Fitting a minibinder to cytochrome c6

How can a binder grip a surface made largely of small side chains and exposed backbone? This site on cytochrome c6 from Pyropia yezoensis posed that problem, with an alanine-rich helix beside loops bearing a few larger hydrophobic groups and an arginine. The structures and outcomes described here are computed predictions, untested by experiment.

Target sequence: ADLDNGEKVFSANCAACHAGGNNAIMPDKTLKKDVLEANSMNTIDAITYQVQNGKNAMPAFGGRLVDEDIEDAANYVLSQSEKGW

Starting binder, 85 residues: RRYTVRELKEFFRREGEESPDEADEQARFILESLEGMDPEEVLRRLLKFFLEQGYSEKNPPAFYVSIRIMLSLAEEVPDDVVIDV

Predicted complex (target, then binder):
Amino acid sequence: ADLDNGEKVFSANCAACHAGGNNAIMPDKTLKKDVLEANSMNTIDAITYQVQNGKNAMPAFGGRLVDEDIEDAANYVLSQSEKGW
Amino acid sequence: RRYTVRELKEFFRREGEESPDEADEQARFILESLEGMDPEEVLRRLLKFFLEQGYSEKNPPAFYVSIRIMLSLAEEVPDDVVIDV
């Protein structure tokens, strides 16, 4: 996975709501490690699925971003969660 | 901190003058996933997030996307409403 590309994708597409690993719309549903684990979102597959399909207020990026970009962004999110953002 | 919607719209219009077309398109995309939510409450959450993150032109994509989303939401709220963040 290309973490430099993942960071670029995250900054352009996700940071409006998720800057710093937070969540502007649903403040409790952050991207922090403990929250990802509590929601069973601490894997690349789970994050990728949600980015592709959306959920509630989060739009679906499948078909809008190529699969490689979604995977790189998911890896960036997981990497940052392990570091504490 | 307390702002009237009128003040916020003036601020968002001014700060969004240089918004690139890509940010406008991304904001419209995200706004579709926010349909059905109360625009006043979403505006309050996004404004609080925006102020807490110290958004500036250091991350121009997120800055402009946030401004465009908030302006669109503010257009749906009466001007004399006060948003308290």

In the starting model, the binder's helix 2 lay against the target loop from Ala57 to Arg64, helix 3 against the target loop around Ile25, and helix 4 along target Ala12, Ala15 and Ala16. Every substitution was made in the binder, and each trial was built on and compared with the baseline, the best design up to that point.

1. Ser33 to Val, Arg45 to Met, Asn59 to Leu and Ser66 to Trp were predicted to diminish binding greatly. The binder could no longer be placed reliably. Its Ser33 and Arg45 had hydrogen-bonded to the backbone of target Ala57 and Ile25, respectively, while the other two positions only grazed the target. Valine and methionine side chains cannot donate such bonds, a plausible cause, though no substitution was isolated.

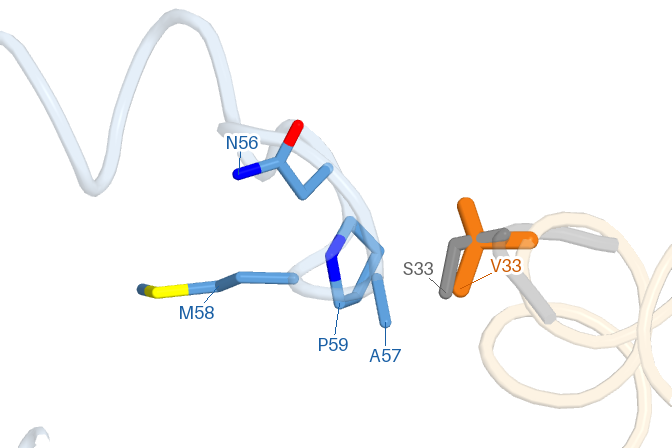
Ser33 to Val near target Ala57 and Pro59, with the old side chain gray, the new one orange and target residues blue. Throughout, dashed lines are the polar contacts of just the one model drawn; the description keeps to bonds found in a majority of the models.

2. With Phe29 to Tyr and Arg45 to Glu, the modelled interface deteriorated sharply, leaving no dependable pose. Binder Phe29 had rested against target Pro59, Phe61 and Arg64, where an added hydroxyl may be hard to bury. Glutamate, unlike arginine, has no side-chain donor to offer the backbone of target Ile25.

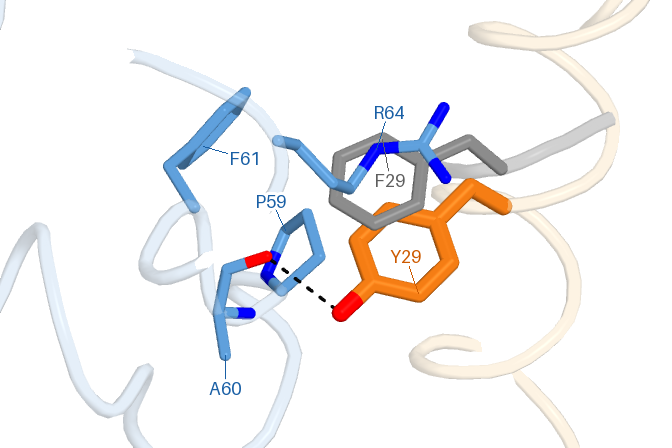
Phe29 to Tyr beside target Pro59, Phe61 and Arg64.

3. Ser33 to Leu and Leu34 to Phe had a strongly negative predicted effect. The binder's position became uncertain. The serine had fitted against target Ala57 and Pro59, and the leucine against target Ile25, so enlarging both may have held helix 2 away from these loops.

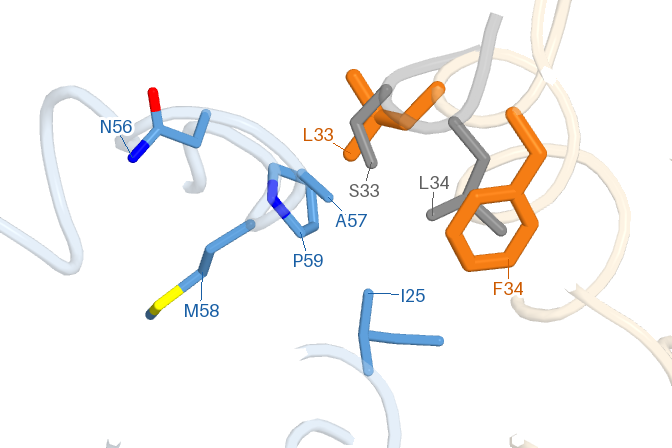
Ser33 to Leu and Leu34 to Phe, with target Ile25, Ala57 and Pro59.

4. Tyr55 to Leu and Ser66 to Ile were computed to be favorable, and both entered the baseline. The tyrosine, in a binder loop, had hydrogen-bonded to the backbone of target Ala15 and leaned on target Ala19; leucine merely brushed the latter. Binder position 66 still hardly reached target Ala16. These contacts do not explain the gain.

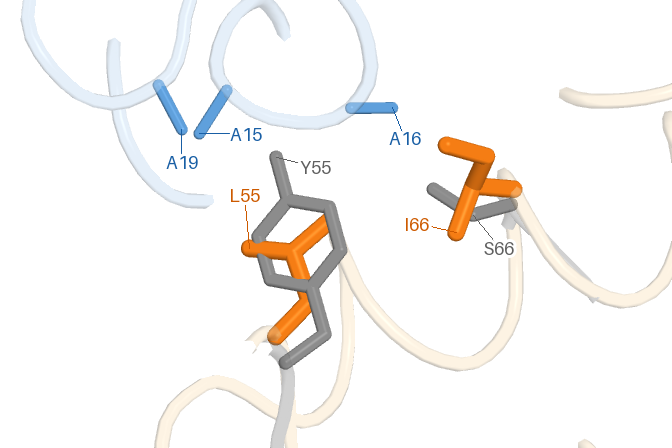
Tyr55 to Leu and Ser66 to Ile near target Ala15, Ala16 and Ala19.

5. Arg45 to Leu and Leu46 to Arg were predicted to diminish binding. Binder position 45 traded its hydrogen bond to target Ile25 for packing against target Pro27. The new arginine still touched target Ile25 and bonded to the backbone of target Ala16, while contacts elsewhere came and went. Partly burying its charge may have cost more than that bond returned.

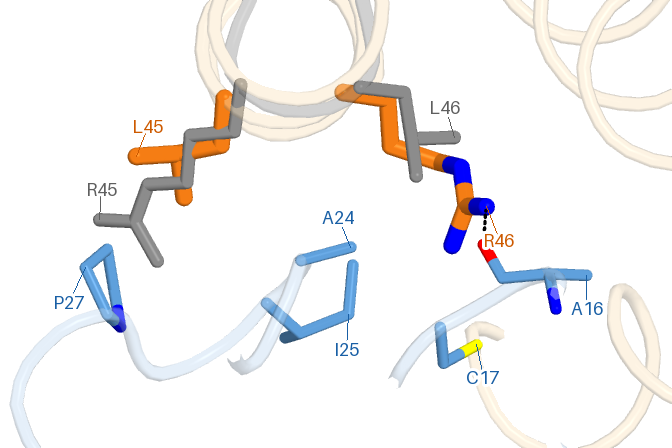
Arg45 to Leu and Leu46 to Arg, with target Ala16, Ile25 and Pro27.

6. After Pro61 to Phe and Ile66 to Ala, the modelled interface improved, and both were carried forward. These helix 4 positions kept their partners, resting on target Ala12 and skimming target Ala16, respectively. Binder Asn59 gained a hydrogen bond to the backbone of target Ser11, while binder Leu46 lost its packing with target Ile25. A broad ring may cover an alanine methyl group better than proline does, but the substitutions were not separated.

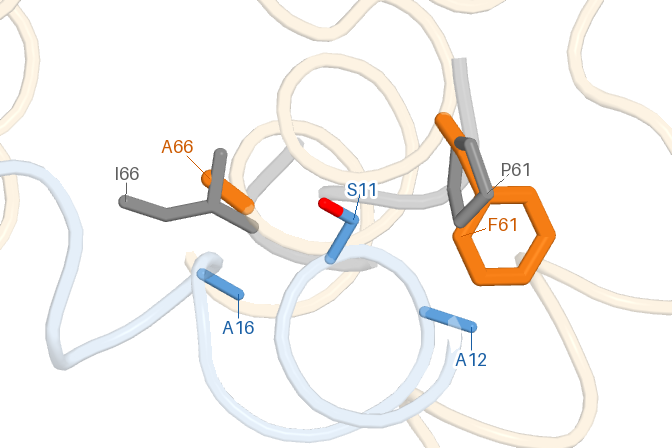
Pro61 to Phe and Ile66 to Ala beside target Ser11, Ala12 and Ala16.

7. Met37 to Leu with Arg45 to Ile was computed to be highly unfavorable. Isoleucine packed against target Ile25 but gave up the backbone hydrogen bond, and binder positions 34 and 37 no longer packed on that residue. Binder Ser33 also lost its bond to target Ala57, suggesting a looser hold on both loops.

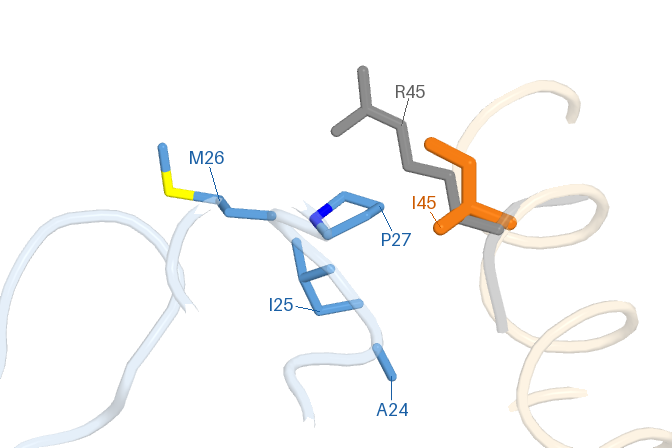
Arg45 to Ile near target Ala24, Ile25 and Pro27.

8. Glu35 to Gln, Leu46 to Phe, Phe49 to Ile and Phe50 to Ala were predicted to boost binding slightly, and all joined the baseline. On binder helix 3, Leu46 had scarcely reached the target, whereas phenylalanine there met target Cys17, Ala24 and Ile25. Binder Ile49 covered only target Asn22 to Ala24, less than the ring it replaced, and binder positions 35 and 50 made no lasting contact. The smaller residue at 49 may have made room for the ring at 46.

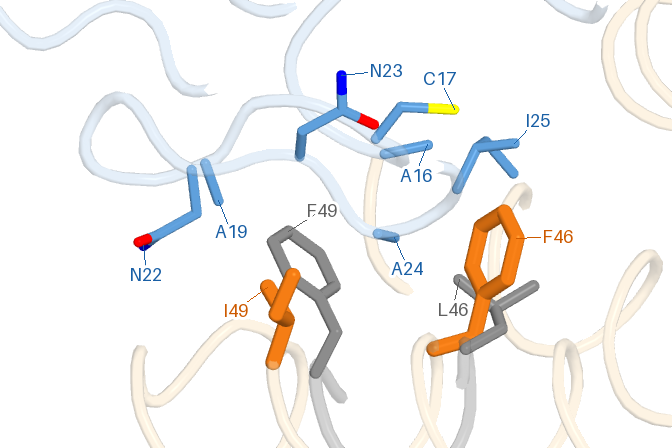
Leu46 to Phe and Phe49 to Ile among target Cys17, Asn22, Ala24 and Ile25.

9. For Tyr3 to Phe, Glu40 to Ala, Phe61 to Leu and Val82 to Glu, the predicted effect was neutral, so the baseline stood. Only position 61 touched the target steadily, and leucine covered target Ala12 as phenylalanine had. An aromatic ring therefore seemed unnecessary there.

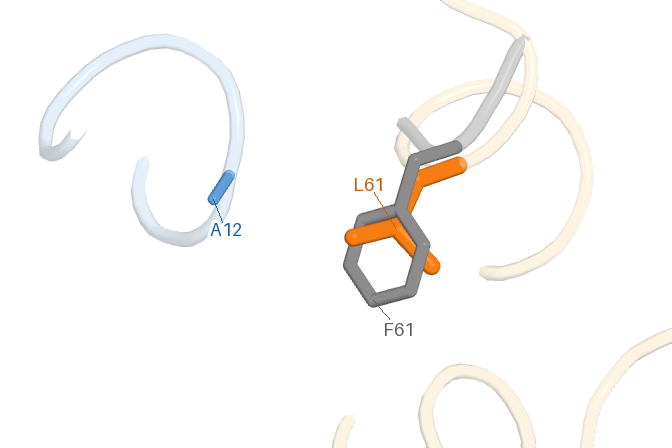
Phe61 to Leu beside target Ala12.

10. Gln26 to Leu and Phe29 to Asp made the modelled interface deteriorate severely. Leucine exchanged a hydrogen bond to the backbone of target Ala12 for packing against target Asn13, Phe61 and Arg64. Aspartate formed a salt bridge with target Arg64, but binder Glu25 lost its own, the ring's packing vanished, and binder Ser33 lost its backbone bond. Relocating a salt bridge apparently could not repay the lost hydrophobic cover.

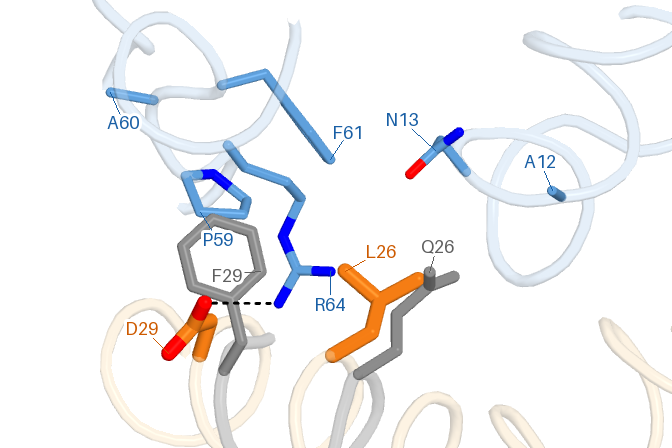
Gln26 to Leu and Phe29 to Asp, with target Asn13, Pro59, Phe61 and Arg64.

11. The predicted effect of Glu25 to Gln, Arg45 to Ile, Phe46 to Trp and Leu55 to Phe was strongly negative. No trustworthy pose emerged. Glutamine lacked the charge that had paired with target Arg64, isoleucine lacked the donor for target Ile25, and tryptophan may have been too large beside target Cys17. Any of these could have contributed.

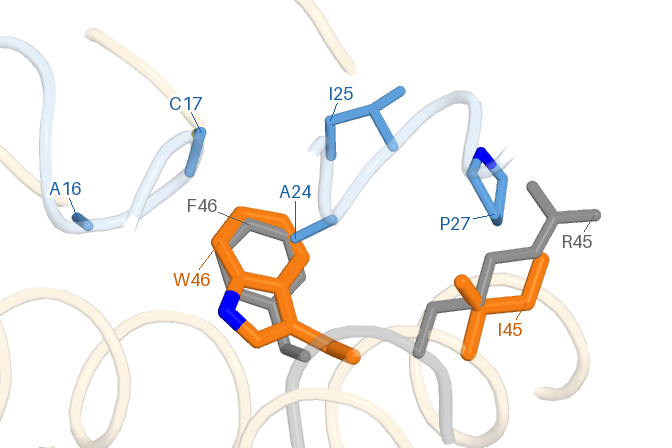
Arg45 to Ile and Phe46 to Trp near target Cys17, Ala24, Ile25 and Pro27.

12. Phe29 to Arg, Ser33 to Met, Met37 to Ile and Ala62 to Ile were computed to be very unfavorable. The arrangement of the complex was again doubtful. Arginine put a positive charge where the ring had met target Arg64, inviting repulsion, and larger residues at binder positions 33 and 62 may have crowded target Ala57 and Ala15.

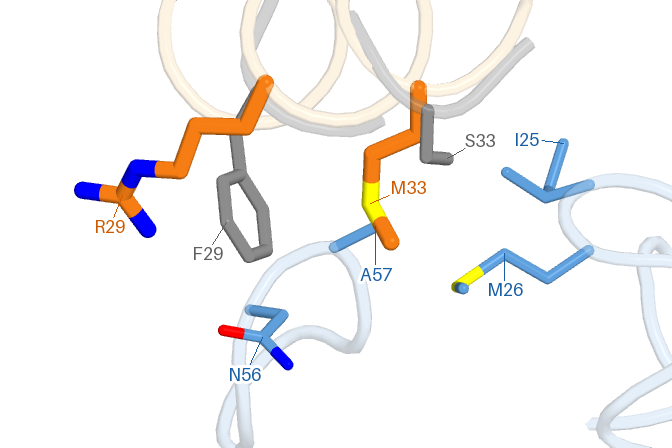
Phe29 to Arg and Ser33 to Met, with the old binder laid onto the new pose and target Ile25, Met26, Asn56 and Ala57 drawn.

13. Phe46 to Leu, Gln53 to Ser, Phe61 to Pro and Ala66 to Ser were predicted to diminish binding sharply. Leucine kept target Ala24 and Ile25 but missed target Cys17, serine at 53 barely reached target Ala19, and proline lost steady contact with target Ala12. Thinner packing in several places probably added up.

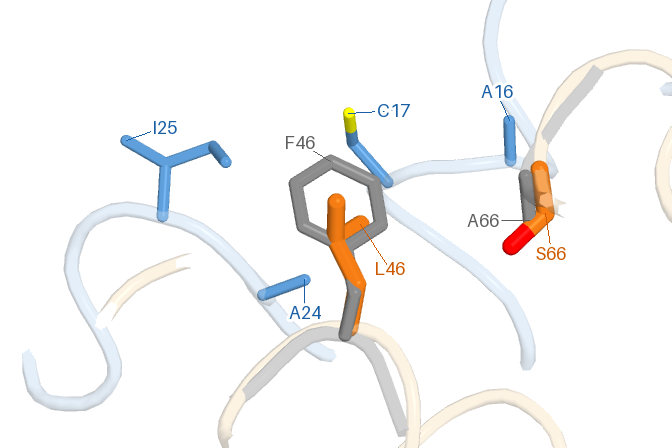
Phe46 to Leu and Ala66 to Ser, with target Ala16, Cys17, Ala24 and Ile25.

14. Met37 to Leu and Asn59 to Asp left predicted binding about the same and were not retained. Leucine only brushed target Ile25, where methionine had packed, and aspartate still hydrogen-bonded to target Ser11. Tolerance of leucine here suggested that Arg45 to Ile had been the main liability in trial 7.

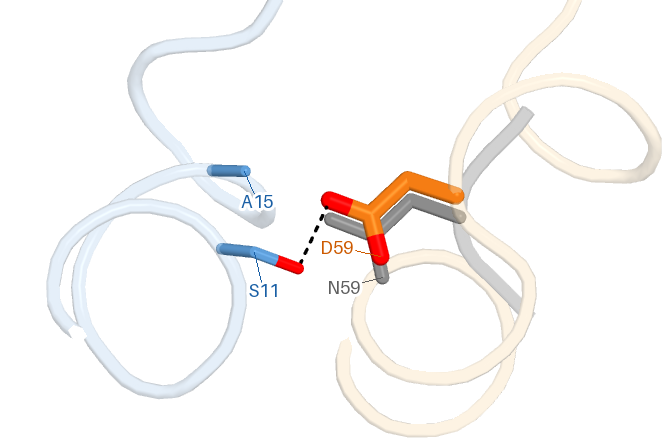
Asn59 to Asp beside target Ser11 and Ala15.

15. Gln26 to Met and Ala66 to Ser were computed to be neutral, and the baseline stayed. Methionine replaced the hydrogen bond to target Ala12 with packing against target Asn13, while serine, like alanine, only grazed target Ala16. Since binder position 26 accepted a nonpolar residue, Phe29 to Asp became the likelier cause of the loss in trial 10.

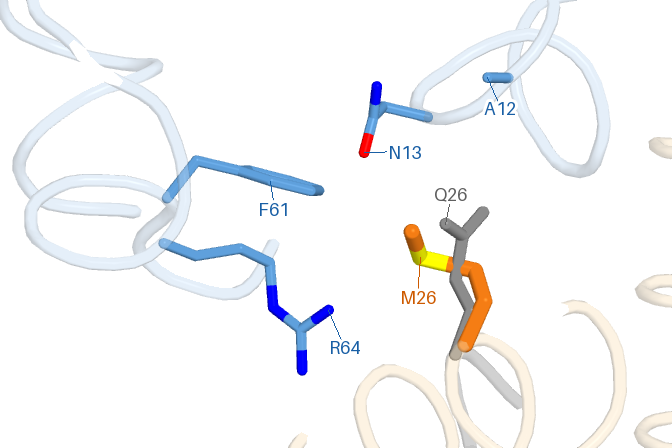
Gln26 to Met near target Ala12, Asn13, Phe61 and Arg64.

16. With Ala62 to Met and Ala66 to Met, the modelled interface deteriorated greatly. Binder position 62 extended its reach from target Ala15 to Ala12 and Ala16, and position 66 now pressed on target Ala16. However, binder Phe61 lost its packing with target Ala12, as did binder Ile49 with target Asn23. The long side chains may have propped the surfaces apart despite making contacts of their own.

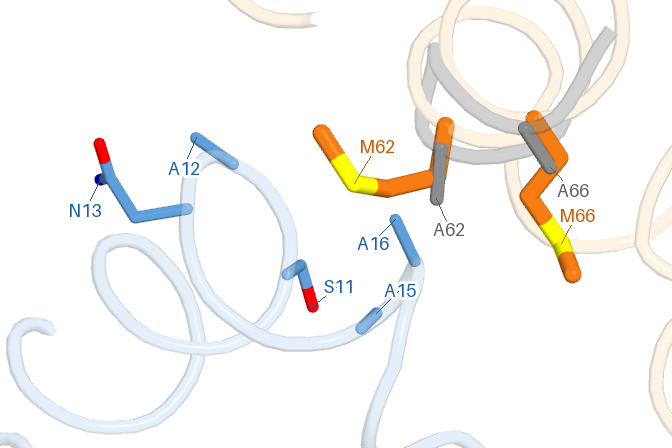
Ala62 to Met and Ala66 to Met along target Ala12, Ala15 and Ala16.

The best design was the baseline reached in trial 8, which also carried the substitutions of trials 4 and 6, with alanine superseding isoleucine at position 66. It was predicted to be far better than the start, and its interface was modelled with confidence.

Final sequence: RRYTVRELKEFFRREGEESPDEADEQARFILESLQGMDPEEVLRRFLKIALEQGLSEKNPFAFYVAIRIMLSLAEEVPDDVVIDV

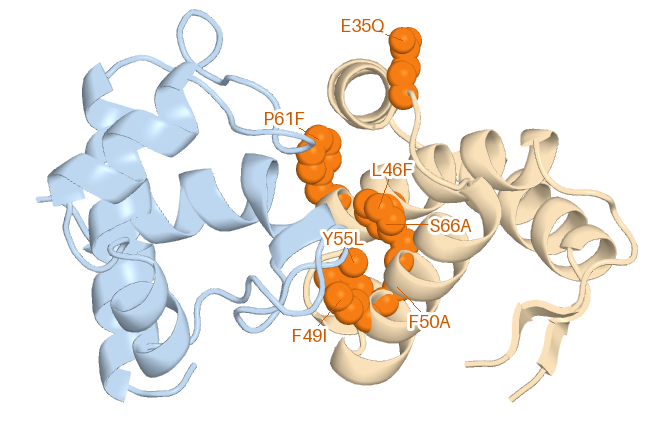
The final complex, with the target pale blue, the binder pale orange and side chains that differ from the start as orange spheres.

The predictions favor hydrophobic cover combined with hydrogen bonds to the target's backbone, although individual roles are inferred from grouped substitutions. On binder helix 2, they favor Phe29 against target Pro59, Phe61 and Arg64, a small Ser33 bonding to target Ala57, and Glu25 paired with target Arg64. On helix 3, they favor Arg45 bonding to target Ile25, with Phe46 reaching target Cys17 beside a smaller Ile49. On helix 4, they favor phenylalanine or leucine at 61 over target Ala12, and alanine at 62. Binder positions 26, 37 and 59 appear more permissive. The models argue against charge at 29, bulk at 33, replacing the arginine at 45, and long side chains at both 62 and 66.